Mutations in a nanobody modelled against nitrogen regulatory protein P-II

The starting design is a 112-residue nanobody (VHH) that sits against a largely helical surface of its target, nitrogen regulatory protein P-II, using both CDR loops and framework. All structures and binding effects described here are computed predictions rather than measurements. Residues are numbered sequentially along each chain, not by an antibody convention.

Target sequence: MKKIEAIIKPFKLDEVKQALLAFDVMGLTVTEAKGFGPKNARTEFYRGVGYDLDFIPAVKIEVTLDDGASGAVVEAIRQAATTGGAGDGKIFVSSVEKVVRIRTGETGRDAI

Starting nanobody sequence: EVQLVESGGGLVQAGGSLRLSCVASGIILRGRSLAWYRQPPGNERDWVATIKNEIRKYADSVKGRFTVSRDNAKNTLYLQMNSLEPEDTATYYCWDFRAKIWGQGTLVTVSS

Backbone model:
Amino acid sequence: MKKIEAIIKPFKLDEVKQALLAFDVMGLTVTEAKGFGPKNARTEFYRGVGYDLDFIPAVKIEVTLDDGASGAVVEAIRQAATTGGAGDGKIFVSSVEKVVRIRTGETGRDAI
Amino acid sequence: EVQLVESGGGLVQAGGSLRLSCVASGIILRGRSLAWYRQPPGNERDWVATIKNEIRKYADSVKGRFTVSRDNAKNTLYLQMNSLEPEDTATYYCWDFRAKIWGQGTLVTVSS
């Protein structure tokens, strides 16, 4: 099993959701986040306003799925989320050792 | 039992075209999320295209050259491949995201 965590621009959330409809995604979790990085261009007008605006809004999407589907979903998320500009985000893929459904105690494929 | 059978592969010169077919038995393809993958020699399987209902998604490497489609009356998935390049050489597989099954594959060889 793979877990996909995608950090994307907030206004891209709906487009990513629509792209994922093509892949029968089992479930989607969204977390509000703020990102920091050297590509924050607002430092240039600190004398006007803009000071200490180096965190920018982001959203984290989490999806768990079978190994066979992960590559397709990663590429589909990237295509939907990209603007070509700074701050487009990153996609992390990790292996999941164990999944447990809280309601039933089911594990593995049956938990997702 | 559920089977997916790919056909239509062969040897073609660069710039040429091929149409691949994937005939399903034991399931009805209408409404399902279906994909084409390809495995270049000595490499892992790469996602090519996905179709669900009217939604079609493509890998960047094939966008504009390949078209995925489905004929519900024939229970068949298609991949139209145009402007073929040597890098498109691979064994092509169809995939059903719900049943999680592969076909046997069909080999496409693109010569320069």

The nanobody's CDR2 lies along a target helix, with Thr50, Lys52 and Ile55 against target Ala22 and Lys57 against target Ala19. Lys52 also forms a salt bridge with Asp24 in the adjoining target loop, and Ser33 of CDR1 hydrogen-bonds to the backbone of target Ala22. Target Phe23 is covered by the nanobody's Ser33, Trp47, Thr50 and Phe97. Nearby, nanobody Tyr58 and Asp60 make polar contacts with the helical stretch bearing target Glu75, Arg78 and Gln79, while nanobody Lys100 pairs with target Asp66.

Each variant is built on and compared with the template, meaning the best design so far. Mutations are always in the nanobody.

(1) T50L is predicted to reduce affinity relative to the template. Thr50 in CDR2 rests against target Ala22 and Phe23, whereas the leucine variant cannot be placed on the target with confidence. Leucine is longer and lacks the hydroxyl, so it may fit this space poorly. Thr50 is kept.

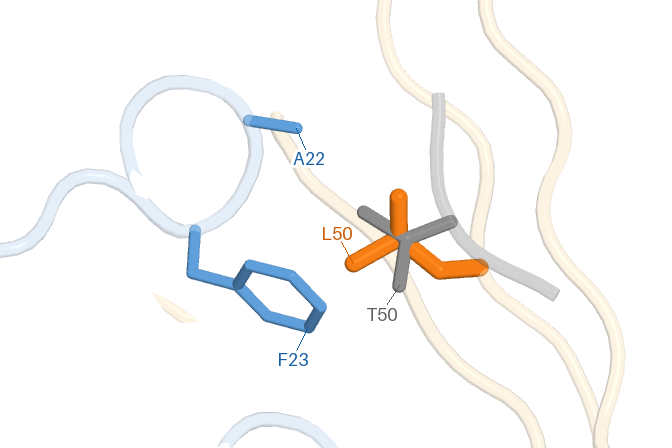
T50L beside target Ala22 and Phe23, with the old side chain in gray, the new one in orange and target residues in blue. Throughout, dashed lines are the polar contacts of just the one model drawn; the discussion ignores those that don't recur across predictions.

(2) With K57L and Y58F together, predicted binding improves. In CDR2, Lys57 touches only target Ala19, while Leu57 extends to Ala22 and Phe23, a nonpolar patch that plausibly suits leucine better than a charged residue. Phe58 retains the hydrogen bond from its backbone to target Gln79, which also gains packing from nanobody Asp60 and a hydrogen bond from nanobody Lys63. The contributions of the two mutations cannot be separated, and both enter the template.

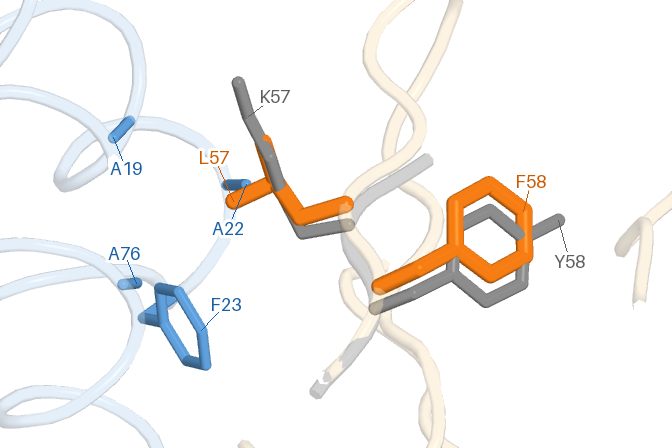
K57L and Y58F with target Ala19, Ala22, Phe23 and Ala76.

(3) The K52Y variant is expected to associate less readily than the template. Tyrosine at this CDR2 position lies against target Leu21 and Ala22 but cannot reproduce the salt bridge from Lys52 to target Asp24. The added nonpolar contact apparently does not compensate for the missing charge pair, and lysine stays.

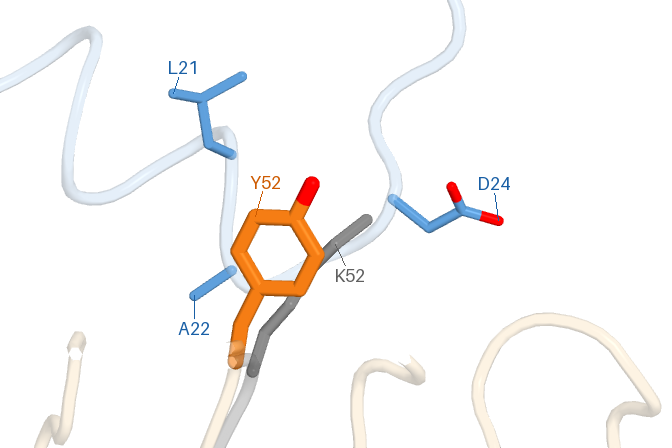
K52Y near target Leu21, Ala22 and Asp24.

(4) Modelled engagement of the target wanes sharply with S33K. Ser33 in CDR1 sits close against target Phe23 and Asp24 and hydrogen-bonds to the backbone of Ala22. No reliable binding geometry emerges with lysine. Although its charge complements target Asp24, it is probably too long for a site so near the target's main chain. The mutation is discarded.

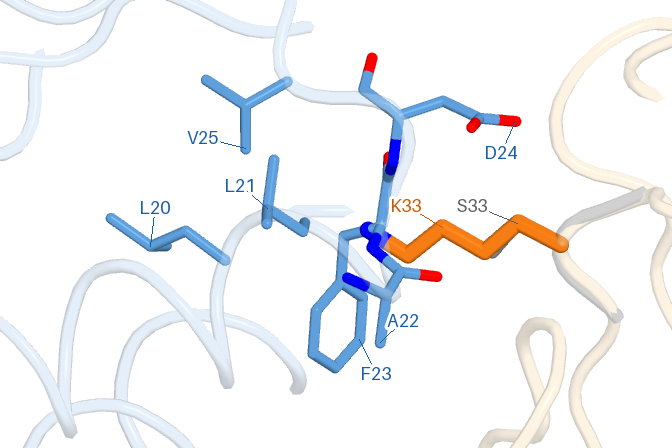
The S33K variant laid onto the template's pose, with target residues Leu20 to Val25.

(5) E54T with L57F seems, by prediction, to diminish affinity. Neither glutamate nor threonine at CDR2 position 54 contacts the target consistently. Phe57 keeps the leucine's contacts and adds target Ala76, but nanobody Asp60 loses its backbone hydrogen bond to target Glu75 and its packing on Gln79. The ring may displace the neighbouring framework, although an effect of E54T cannot be excluded. Neither mutation is retained.

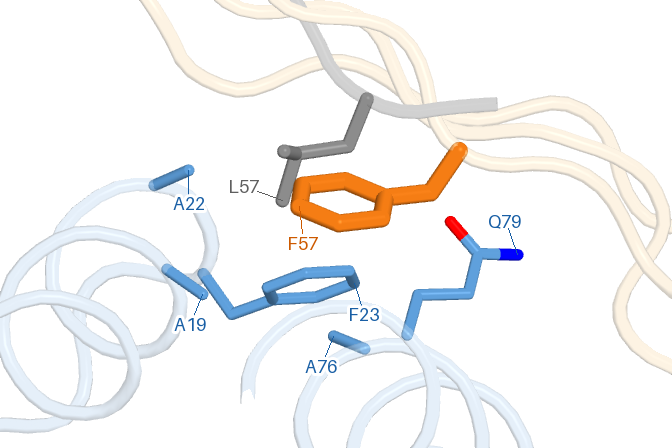
L57F among target Ala19, Ala22, Phe23, Ala76 and Gln79.

(6) I55H is predicted to lower affinity for the target. Ile55 in CDR2 packs against target Ala22, which histidine only grazes, and the backbone hydrogen bond from nanobody Asp60 to target Glu75 disappears. A flat, polar ring is probably a poorer partner for the alanine methyl group than an aliphatic chain. The template is unchanged.

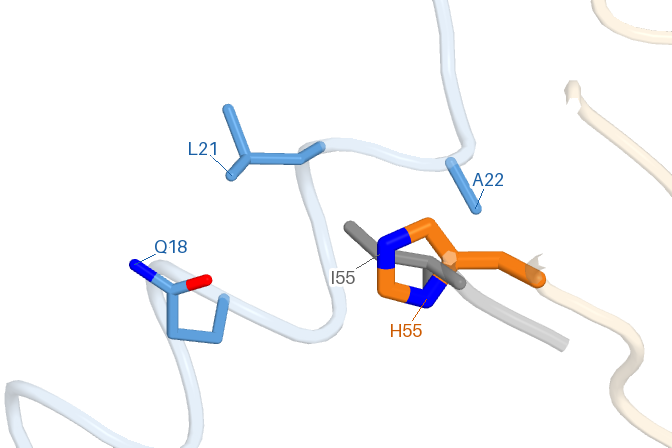
I55H alongside target Gln18, Leu21 and Ala22.

(7) With K52R, computed binding strengthens. Arginine preserves both the packing on target Ala22 and the salt bridge to Asp24, and its broad guanidinium group may meet the carboxylate more favorably. Nanobody Ser33 gains a hydrogen bond to the backbone of target Asp24, and Ile55 reaches target Gln18. Meanwhile, packing is lost from nanobody Asp60, Phe97 and Lys100 to target Gln79, Ala69 and Asp66, respectively. This variant becomes the template.

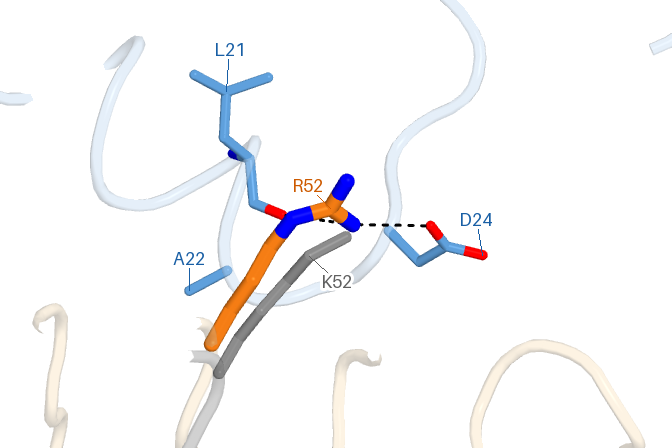
K52R with target Leu21, Ala22 and Asp24.

(8) The S33V variant is expected to associate far less readily than the template. Ser33 here hydrogen-bonds to the backbone of target Ala22 and Asp24, and with valine the complex has no dependable arrangement. Valine is branched and has no hydroxyl. Together with S33K, this suggests that the site needs a side chain that is both small and polar. Serine is retained.

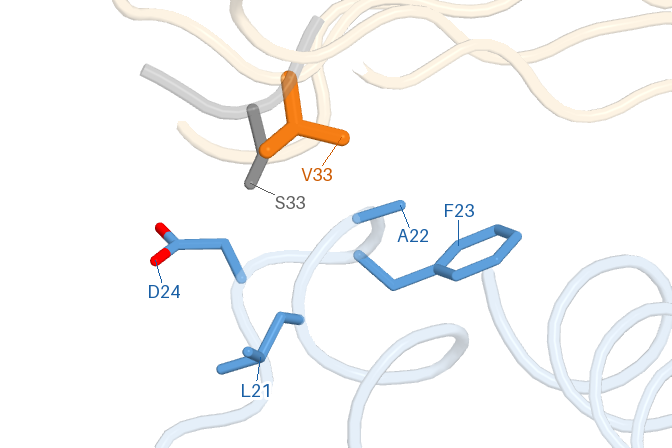
S33V next to target Leu21, Ala22, Phe23 and Asp24.

(9) Modelled engagement persists essentially unchanged with L57M. Methionine keeps target Ala19 but exchanges Ala22 and Phe23 for Ala76. Nanobody Ser33 trades its hydrogen bond to the target backbone at Asp24 for one at Leu21, and nanobody Ile55 leaves target Ala22. The patch appears to accept either aliphatic side chain, and Leu57 remains in the template.

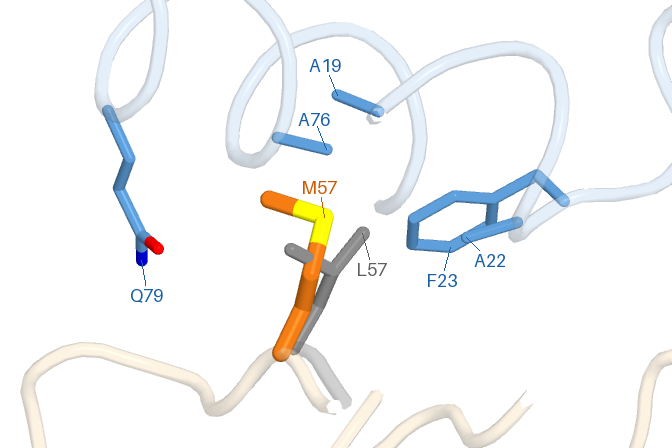
L57M amid target Ala19, Ala22, Phe23, Ala76 and Gln79.

(10) R52G seems to diminish affinity greatly in the model. Removing the side chain abolishes the salt bridge to target Asp24 and leaves only marginal contact with Ala22. Nanobody Ser33 also loses its hold on target Asp24, and the backbone of nanobody Asp60 releases target Glu75. Arg52 thus appears to support the surrounding interface as well as supplying charge, and it is kept.

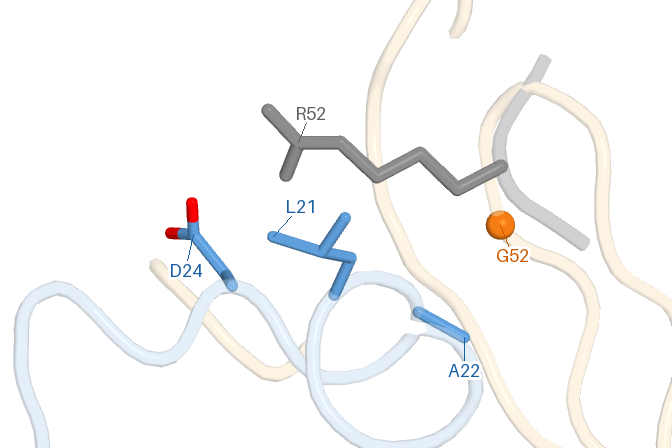
R52G opposite target Leu21, Ala22 and Asp24.

(11) F97I is predicted to enhance affinity. Both residues at this CDR3 position pack against target Phe23, so that contact does not require an aromatic partner. Nanobody Arg52 gains packing on target Leu21, while Ser33 gives up its hydrogen bond and packing with target Asp24. The smaller isoleucine may let the surfaces settle together better, but the contacts do not clearly explain the gain. Ile97 is carried forward.

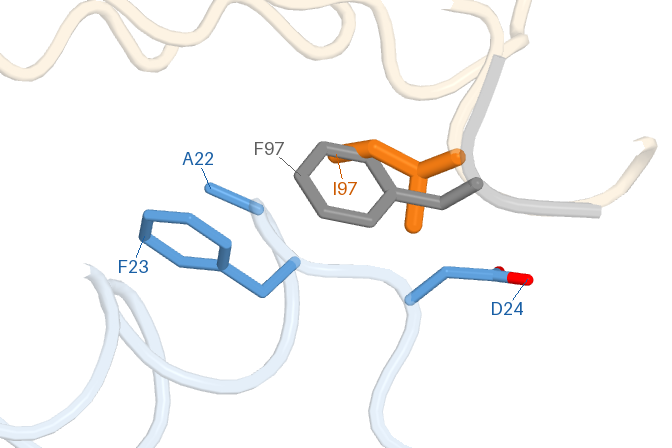
F97I beside target Ala22, Phe23 and Asp24.

(12) With F58Y and I97R, predicted binding weakens markedly. Tyr58 keeps the backbone hydrogen bond to target Gln79. Arg97 still lies against target Phe23 and hydrogen-bonds to its backbone, and nanobody Ser33 also meets that residue. Nanobody Arg52 exchanges packing on target Leu21 for a hydrogen bond to its backbone, and the template's salt bridge from Arg98 to target Asp24 is lost. Placing a charge against the nonpolar ring could be costly, but I97R is not tested alone. Both mutations are dropped.

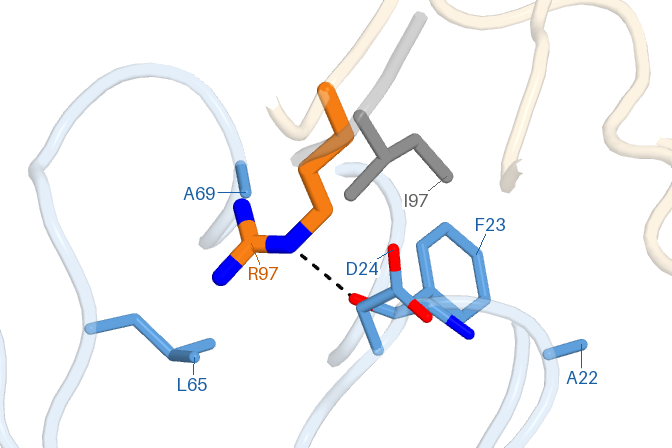
I97R with target Ala22, Phe23, Asp24, Leu65 and Ala69.

(13) The variant carrying F58Y and A59K is expected to associate less readily than the template. The backbone bond from position 58 to target Gln79 again survives. Ala59 in CDR2 only brushes target Glu75 and Gln79, and lysine merely skims Gln79, forming no salt bridge with the glutamate. These small differences neither explain the decline nor assign it to one mutation. Phe58 and Ala59 stay.

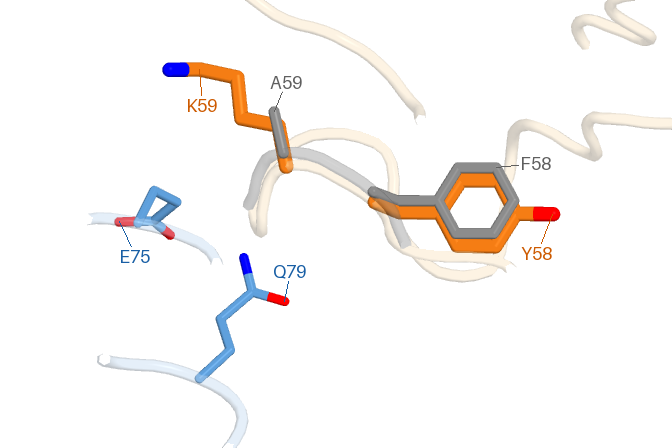
F58Y and A59K near target Glu75 and Gln79.

(14) Modelled engagement falls steeply with T50P. The threonine's packing against target Ala22 and Phe23 gives way to an uncertain placement of the nanobody. Proline removes the hydroxyl and the backbone amide hydrogen and restricts the main chain, so it may distort this part of CDR2. It is not adopted.

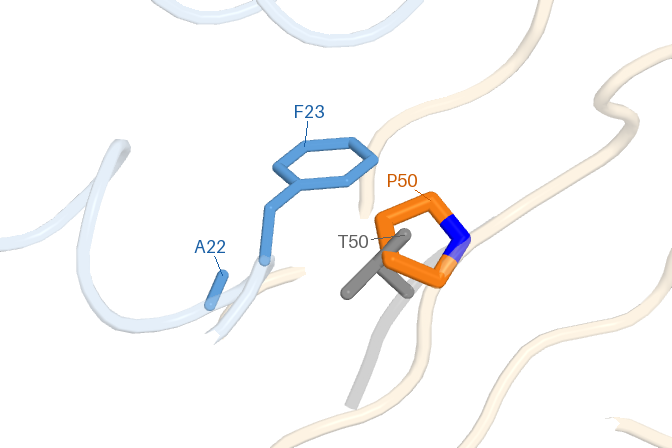
T50P facing target Ala22 and Phe23.

(15) R52N seems, in the prediction, to diminish affinity. Asparagine still contacts target Ala22 but loses the packing on Leu21 and the salt bridge to Asp24. As with tyrosine and glycine, the likely deficit is the absence of a positive charge within reach of the aspartate. Arg52 remains.

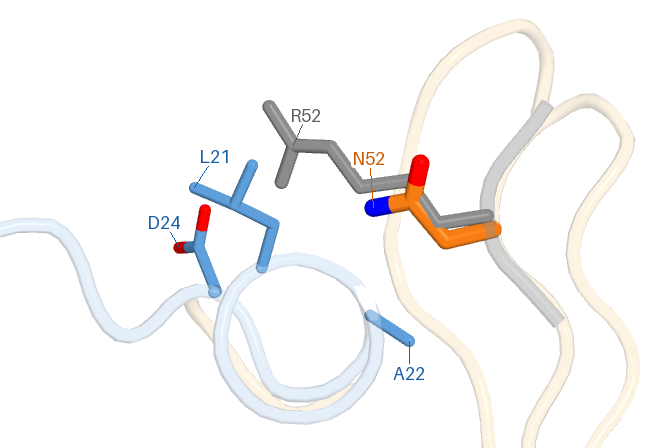
R52N close to target Leu21, Ala22 and Asp24.

(16) I55H, now made on the template containing Arg52 and Ile97, is predicted to reduce affinity. Isoleucine spans target Gln18 and Ala22, whereas histidine keeps only Gln18, and nanobody Arg52 loses target Leu21. Histidine gives up packing on Ala22 in both backgrounds, supporting a preference for an aliphatic residue here. Ile55 is kept.

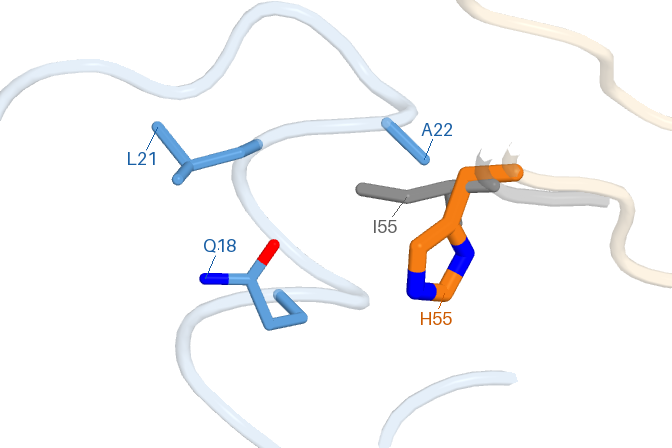
I55H with target Gln18, Leu21 and Ala22.

(17) With T50W and F58T, computed binding weakens greatly. The variant yields no trustworthy complex in which to follow the packing of position 50 on target Ala22 and Phe23, or the backbone bond from position 58 to target Gln79. Tryptophan may be too bulky, consistent with the leucine result, but losing the ring at position 58 could also contribute. Neither mutation is retained.

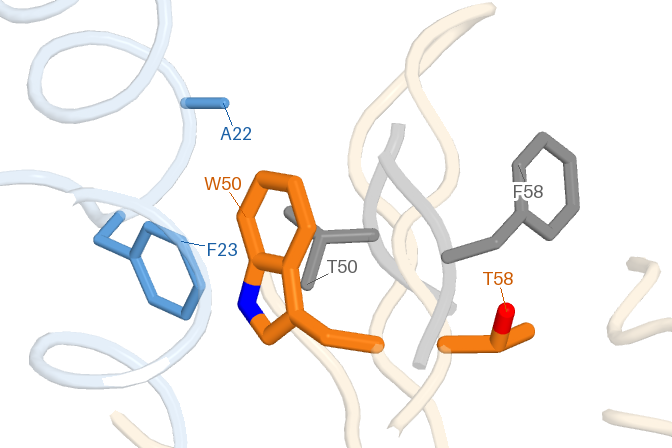
T50W and F58T with target Ala22 and Phe23.

The best design overall is variant 11, which carries K52R, K57L, Y58F and F97I. It is predicted to bind far better than the starting design, with moderate confidence in the modelled interface.

Final nanobody sequence: EVQLVESGGGLVQAGGSLRLSCVASGIILRGRSLAWYRQPPGNERDWVATIRNEIRLFADSVKGRFTVSRDNAKNTLYLQMNSLEPEDTATYYCWDIRAKIWGQGTLVTVSS

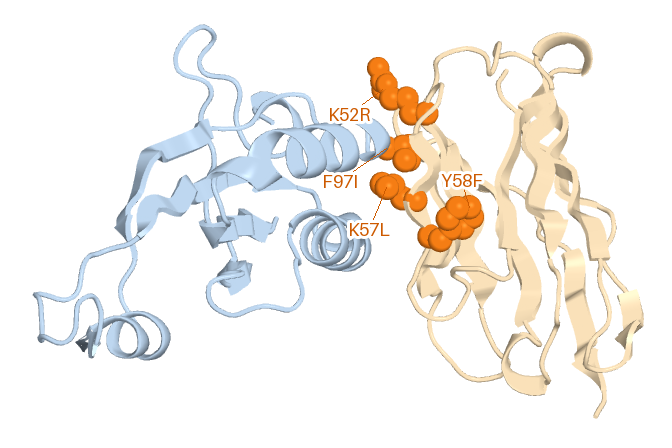
The final complex, with the target in pale blue, the nanobody in pale orange and side chains that differ from the start as orange spheres.

For this target, the predictions favor a binder that covers the nonpolar Ala19, Ala22 and Phe23 patch while offering positive charge to the adjacent Asp24. In the nanobody, this means isoleucine at 55 and 97, leucine or methionine at 57, and a long basic residue at 52, preferably arginine, with Arg98 also pairing with target Asp24. The small hydroxyl-bearing Ser33 and Thr50 are best preserved, since every variant replacing either loses a well-defined binding geometry.

Around this core, nanobody Trp47 covers target Phe23, Ala72 and Glu75, the Phe58 backbone and Lys63 bond to target Gln79, and Asp60 and Lys100 pair with target Arg78 and Asp66, respectively. Of these, only position 58 is varied, and never alone, so side-chain preferences there remain uncertain.

The predictions disfavor lysine or valine at nanobody position 33, leucine or proline at 50, a neutral residue at 52 and histidine at 55. Tryptophan at 50, phenylalanine at 57, lysine at 59 and arginine at 97 also warrant caution, although each appears only alongside another mutation.